The target is Thioredoxin domain-containing protein 17.

Target sequence: MVIEHNVKGYDEFKTLVGELEQSEKPIFVLFSGGKDENGESWCPYCVTAEPVVHDALSKAPENAHFIHVDVGERSYWKDVNNPFRKDPKTHLVWVPTLLRWNTQKRVDSDRCSKKDLVEMVFEDDE

Starting minibinder: GNEEEKEPYKAPGAPSSEEMEAYRPAIQRKLQALKKKLKGKISPKRLATKLDFQANILEHQAEVLIWQAKEAAAQ

A model of the two together, with the target as the first chain:
Amino acid sequence: MVIEHNVKGYDEFKTLVGELEQSEKPIFVLFSGGKDENGESWCPYCVTAEPVVHDALSKAPENAHFIHVDVGERSYWKDVNNPFRKDPKTHLVWVPTLLRWNTQKRVDSDRCSKKDLVEMVFEDDE
Amino acid sequence: GNEEEKEPYKAPGAPSSEEMEAYRPAIQRKLQALKKKLKGKISPKRLATKLDFQANILEHQAEVLIWQAKEAAAQ
Repeated sequence: MVIEHNVKGYDEFKTLVGELEQSEKPIFVLFSGGKDENGESWCPYCVTAEPVVHDALSKAPENAHFIHVDVGERSYWKDVNNPFRKDPKTHLVWVPTLLRWNTQKRVDSDRCSKKDLVEMVFEDDE
Repeated sequence: GNEEEKEPYKAPGAPSSEEMEAYRPAIQRKLQALKKKLKGKISPKRLATKLDFQANILEHQAEVLIWQAKEAAAQ
């Protein structure tokens, strides 16, 4: 069973992940696009990925952290000064992105809807 | 550019597919090496999944290198 967290925007994410890093538990992060003023997600791949990722949480190590990050509105995401892009620890190129924090394990874009790939993010290697 | 508007989920200023092409041969060599290492040791389906997973990692690494070079050139 994972400990689930929901944050919106870069500042909330950095505060939370900085606190969680002090533990030795694995941290998994899904960066996802938010909803527009009509309640519709501006990110169709995120809509498809979220149930696949949520379903795969059962494969994560016991008491791991899972952070769902709403990266904000489309206009924020398209800002060239977007801190999720500029931060060397995230370097986001796509939403959705699912990664294991402080490792190289990640899947981006439409790969976040491929069950076997998503499960591989949560698996311990070897 | 127009390709950027077709991919609203891609970060603005991220490398184009043309910029990535310079890295494709190195990525393919690394994937072929992994394929040779694991062929016959795991199922074909598991191998395909591992190669696709590794491709994402390698593609992202190339994207970061291109962005860093662009930022350094803009300094």

Every structure and change in binding here is computed, not measured.

## Candidate 1: V64I

We begin in the binder's second helix, where Val64 rests against the target's His91. With the starting design as parent, V64I keeps predicted affinity at baseline. Isoleucine touches the same histidine, so its extra carbon seems to add little. The parent, our best design so far, changes only when a candidate beats it.

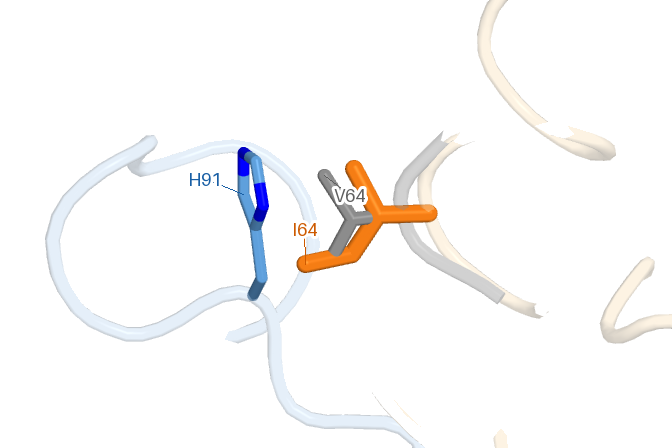
V64I beside target His91, with the old side chain gray, the new one orange and target residues blue. Here and below, any dashes link polar atoms that lie close in one sampled model; the description keeps to bonds found in a majority of the models.

## Candidate 2: K10W

In the binder's N-terminal loop, Lys10 lies against target Val93 and Trp94. Under K10W, modelled binding is essentially unaffected. Tryptophan keeps Trp94, loses Val93 and makes a backbone hydrogen bond to target Trp77, perhaps an even trade.

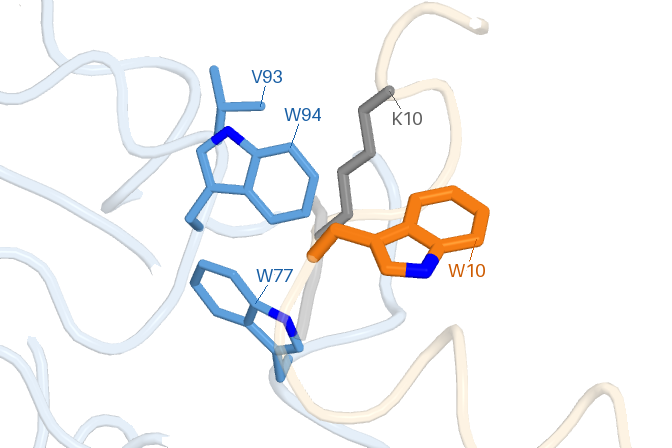
K10W with target Trp77, Val93 and Trp94.

## Candidate 3: E59R

Back on the helix, Glu59 forms a salt bridge with target Arg111. The computed interface for E59R is likely on a par with the parent's. Arginine puts a positive charge near Arg111 but pairs with target Asp108, so repulsion and attraction may cancel.

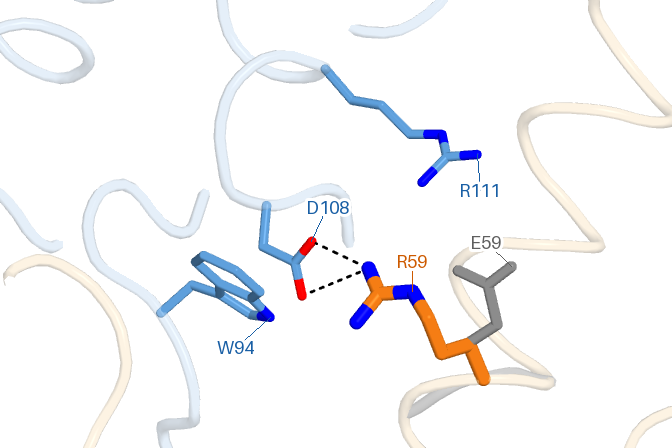
E59R with target Trp94, Asp108 and Arg111.

## Candidate 4: D52E

Helix residue Asp52 pairs with target Arg111 and Lys114 and touches Leu117. Swapped into the parent, D52E does not appreciably alter predicted binding. Glutamate keeps all three partners, suggesting there is room for a longer acid.

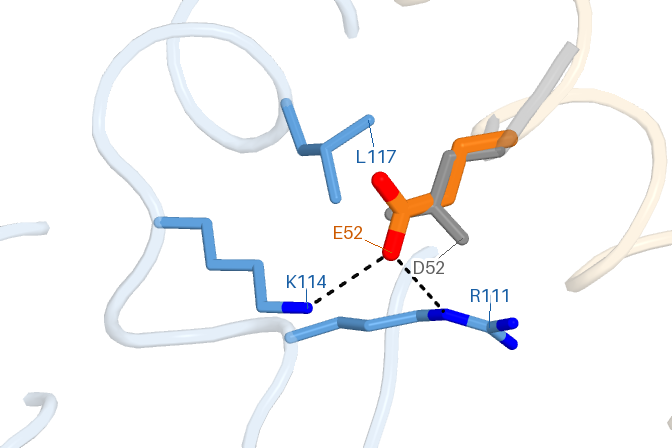
D52E among target Arg111, Lys114 and Leu117.

## Candidate 5: W67F

Further along the helix, Trp67 leans on target Arg85 and His91. Carrying W67F, the binder is expected to roughly match its parent. The smaller ring keeps only Arg85, which suggests that the His91 contact contributes little.

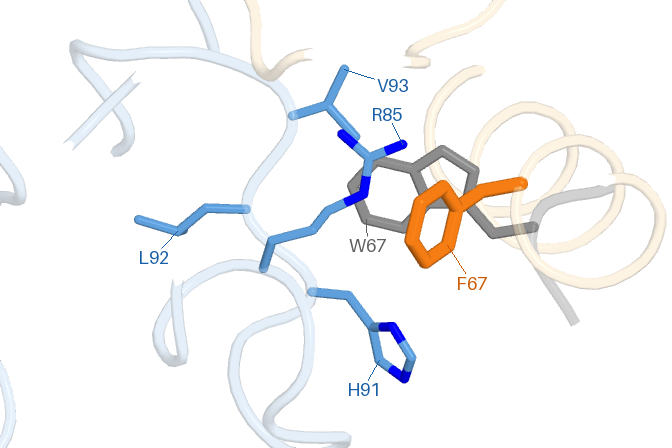
W67F with target Arg85, His91, Leu92 and Val93.

## Candidate 6: E71L

Near the helix's end, Glu71 has no lasting contact with the target. For E71L, predicted binding holds steady. Leucine finds no partner either, which probably explains why losing the charge matters so little.

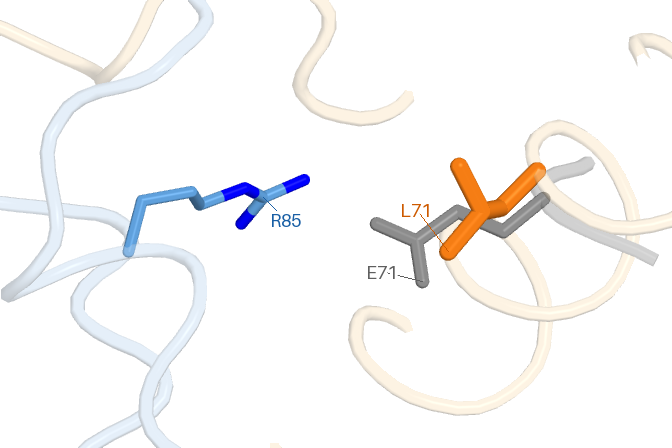
E71L with target Arg85.

## Candidate 7: N56Y

In mid-helix, Asn56 sits against target Val107 and Arg111 and hydrogen-bonds to both the backbone and side chain of Asp108. Relative to the parent, N56Y lowers predicted affinity.

Tyrosine touches target Arg111 and Leu117, but both hydrogen bonds disappear, as do the salt bridges from binder Asp52. The bulky ring appears to disrupt a closely fitted polar network.

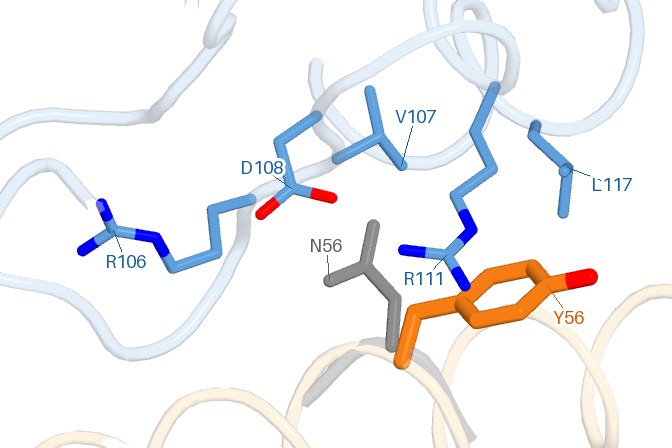
N56Y with target Val107, Asp108, Arg111 and Leu117.

## Candidate 8: P12G

Returning to the loop, we find Pro12 against target Lys78 and Val80. Under P12G, modelled binding is better, and this candidate becomes the parent.

Glycine gives up those contacts and makes a backbone hydrogen bond to target Arg85. Elsewhere, the backbone of binder Glu7 bonds to target Lys78, and binder Glu71 pairs with target Lys86. Removing proline's rigid ring may let the loop settle more comfortably.

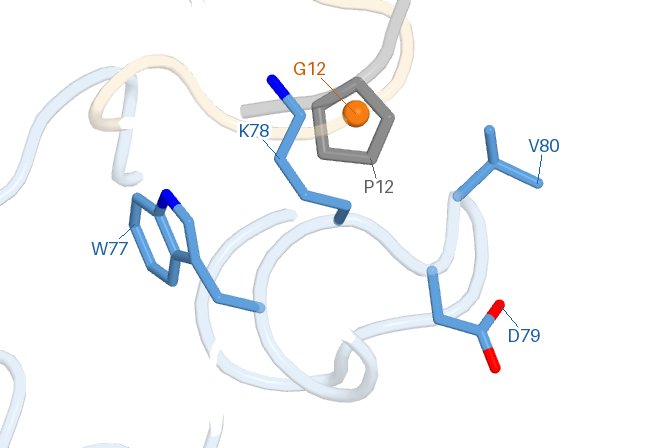
P12G with target Trp77, Lys78, Asp79 and Val80.

## Candidate 9: E71R

In this parent, helix residue Glu71 forms salt bridges with target Arg85 and Lys86. The computed interface for E71R is likely about as good as the parent's.

Both bridges go, arginine sits near the like-charged Lys86, and binder Gly12 loses its bond to Arg85. The contacts do not explain why this costs so little.

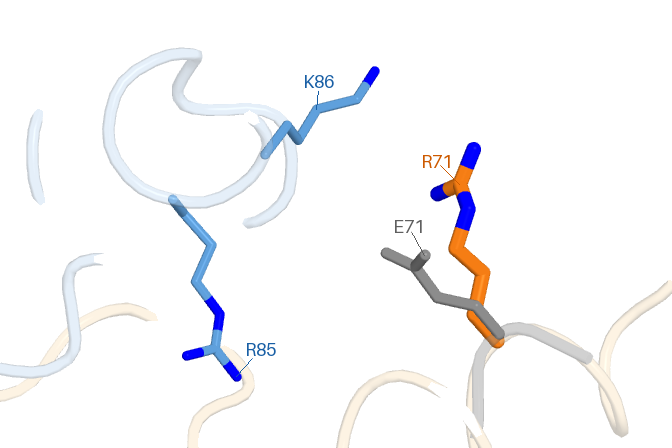
E71R with target Arg85 and Lys86.

## Candidate 10: Y9L

Loop residue Tyr9 nestles against target Cys43, Pro44, Tyr45 and Val95, while its backbone bonds to Trp77 and Val95. Introduced into the parent, Y9L leaves predicted binding much the same. Leucine touches target Cys43, Tyr45 and Trp94 and keeps both backbone bonds, which may matter more than the aromatic ring.

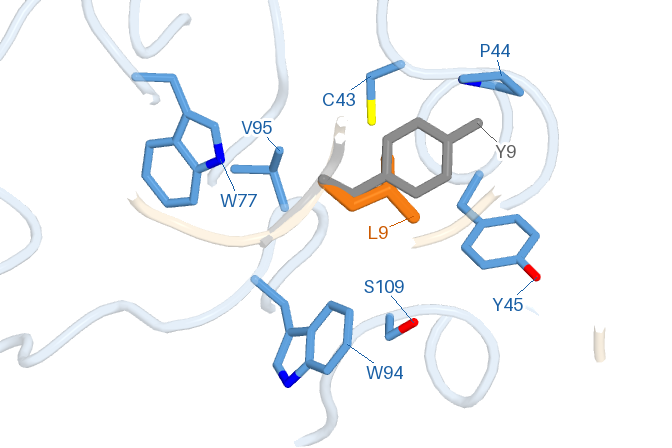
Y9L with target Cys43, Pro44, Tyr45, Trp77, Trp94 and Val95.

## Candidate 11: H60D

On the helix, His60 hydrogen-bonds to the target's His91 backbone and to Arg106, which it also lies against. Carrying H60D, the binder is predicted to hold the target more weakly than its parent does.

Aspartate loses these contacts and sits near target Asp108. Missing hydrogen bonds and repulsion between the acids probably both contribute.

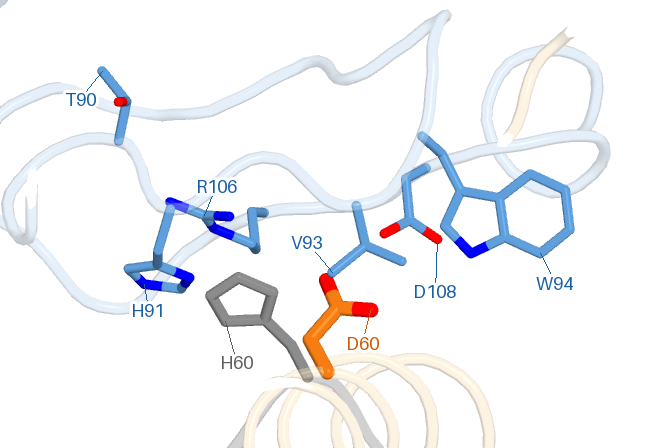
H60D with target His91, Arg106 and Asp108.

## Candidate 12: N56Q

We revisit helix residue Asn56, with its two hydrogen bonds to target Asp108. For N56Q, computed binding stays about level. Glutamine preserves both bonds and touches target Arg106, Val107 and Arg111. Set beside tyrosine, this suggests that the amide matters more than its exact reach.

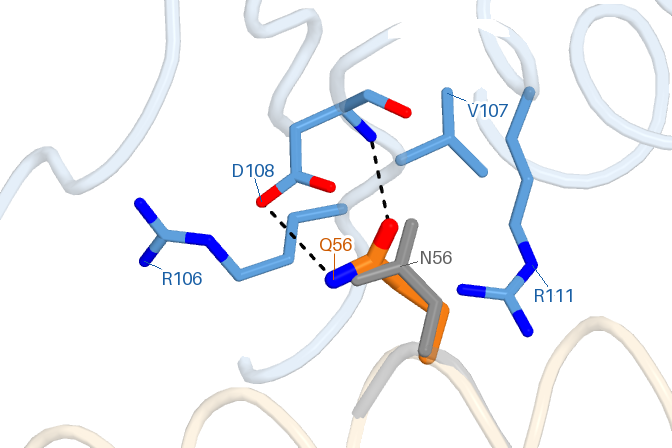
N56Q with target Arg106, Val107, Asp108 and Arg111.

## Candidate 13: W67E

On the current parent's helix, Trp67 covers target Arg85, His91, Leu92 and Val93. Against that baseline, W67E raises predicted affinity, and we carry it forward alongside P12G.

Glutamate trades that packing for a salt bridge with Arg85. In the loop, binder Tyr9 gains contact with target Trp42, binder Ala11 reaches Arg85, and binder Gly12 bonds backbone to backbone with target Trp77. Since phenylalanine makes little difference in the earlier parent, the benefit plausibly comes from charge more than from smaller size.

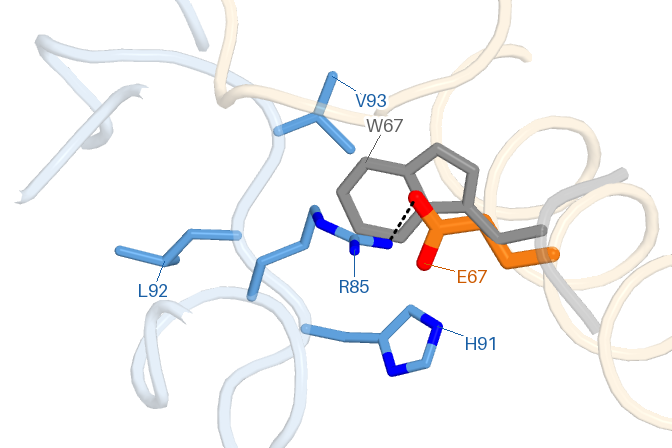
W67E with target Arg85, His91, Leu92 and Val93.

## Candidate 14: E7K

Early in the loop, Glu7 only grazes target Trp94. Under E7K, modelled binding is worse.

Lysine makes a backbone hydrogen bond to target Lys78, but the loop contacts that arrived with W67E give way to others. Reversing the charge may shift the loop, though the direct contacts offer no clear cause.

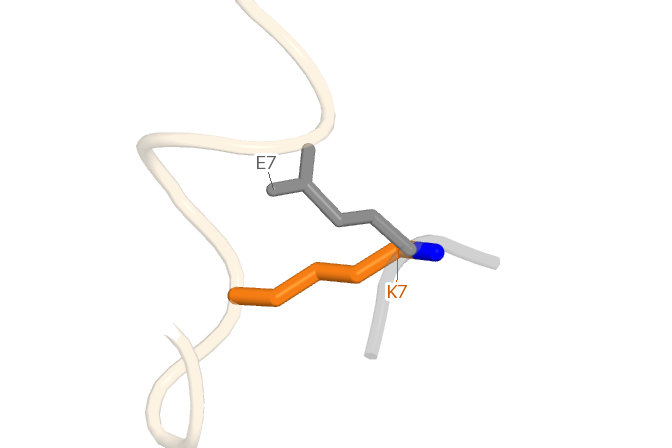
E7K, with the old binder laid onto the new pose and no target residue near enough to draw.

## Candidate 15: G13Y

Also in the loop, Gly13 lightly brushes target Val80 and Arg85. The computed interface for G13Y is likely worse than the parent's.

Tyrosine presses against both, adds target Leu92 and hydrogen-bonds to its backbone. Yet binder Lys10 and Gly12 lose their backbone bonds to target Trp77. The new contacts seem to come at the expense of the loop's fit.

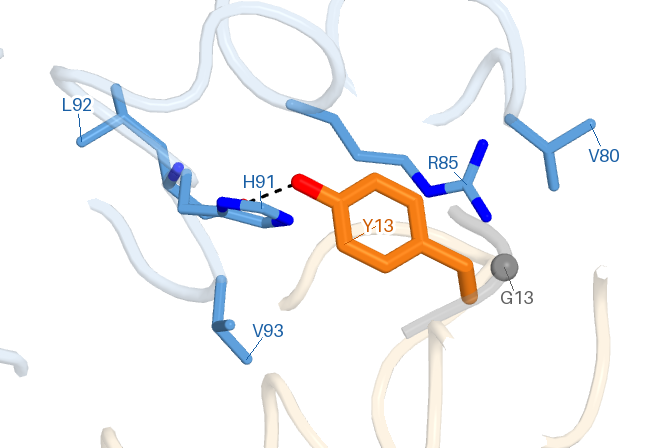
G13Y with target Val80, Arg85 and Leu92.

## Candidate 16: F53D

Helix residue Phe53 sits among target Lys105, Val107, Leu117, Met120 and Val121. Placed in the parent, F53D severely impairs predicted binding.

No reliable bound arrangement emerges, so we cannot read off new contacts. The likely problem is that a short, charged side chain neither fills this largely hydrophobic patch nor tolerates burial there.

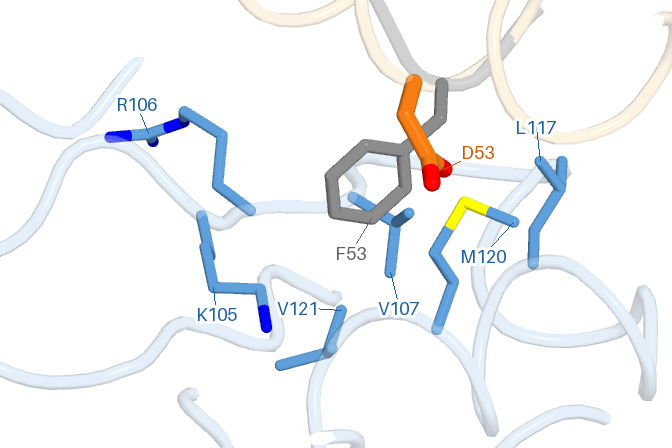
F53D laid onto the parent's pose, with target Lys105, Val107, Leu117, Met120 and Val121.

## The design and its lessons

Our best design carries the substitutions P12G and W67E. It is predicted to bind better than the start, with a confidently modelled interface.

Final sequence: GNEEEKEPYKAGGAPSSEEMEAYRPAIQRKLQALKKKLKGKISPKRLATKLDFQANILEHQAEVLIEQAKEAAAQ

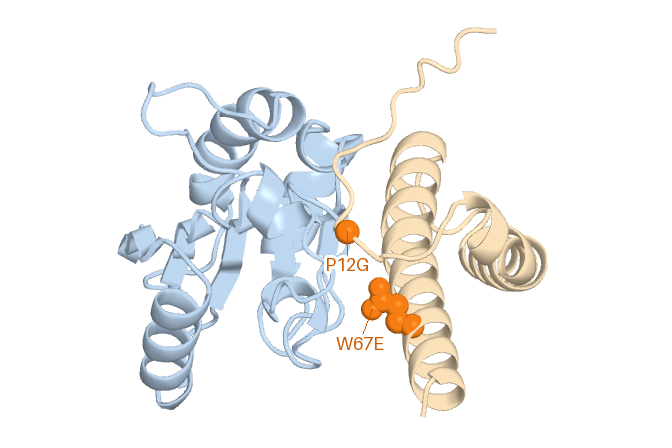
The final complex, with the target pale blue, the binder pale orange, and P12G and W67E as orange spheres.

So what does this target want? Along the binder's helix, the predictions favor a large hydrophobic residue like Phe53, an amide at 56 to bond with target Asp108, and histidine at 60 to reach target His91 and Arg106. They also favor glutamate at 67, facing target Arg85. Either acid serves at 52, while 59, 64 and 71 tolerate the substitutions tried.

In the binder's loop, they favor backbone hydrogen bonds from residues 9 through 12 to target Trp77, Val93 and Val95, with glycine at 12 and 13 and some freedom of side chain at 9 and 10. They argue against aspartate at 53 or 60, lysine at 7, and a bulky tyrosine at 13 or 56, where new contacts displace existing hydrogen bonds.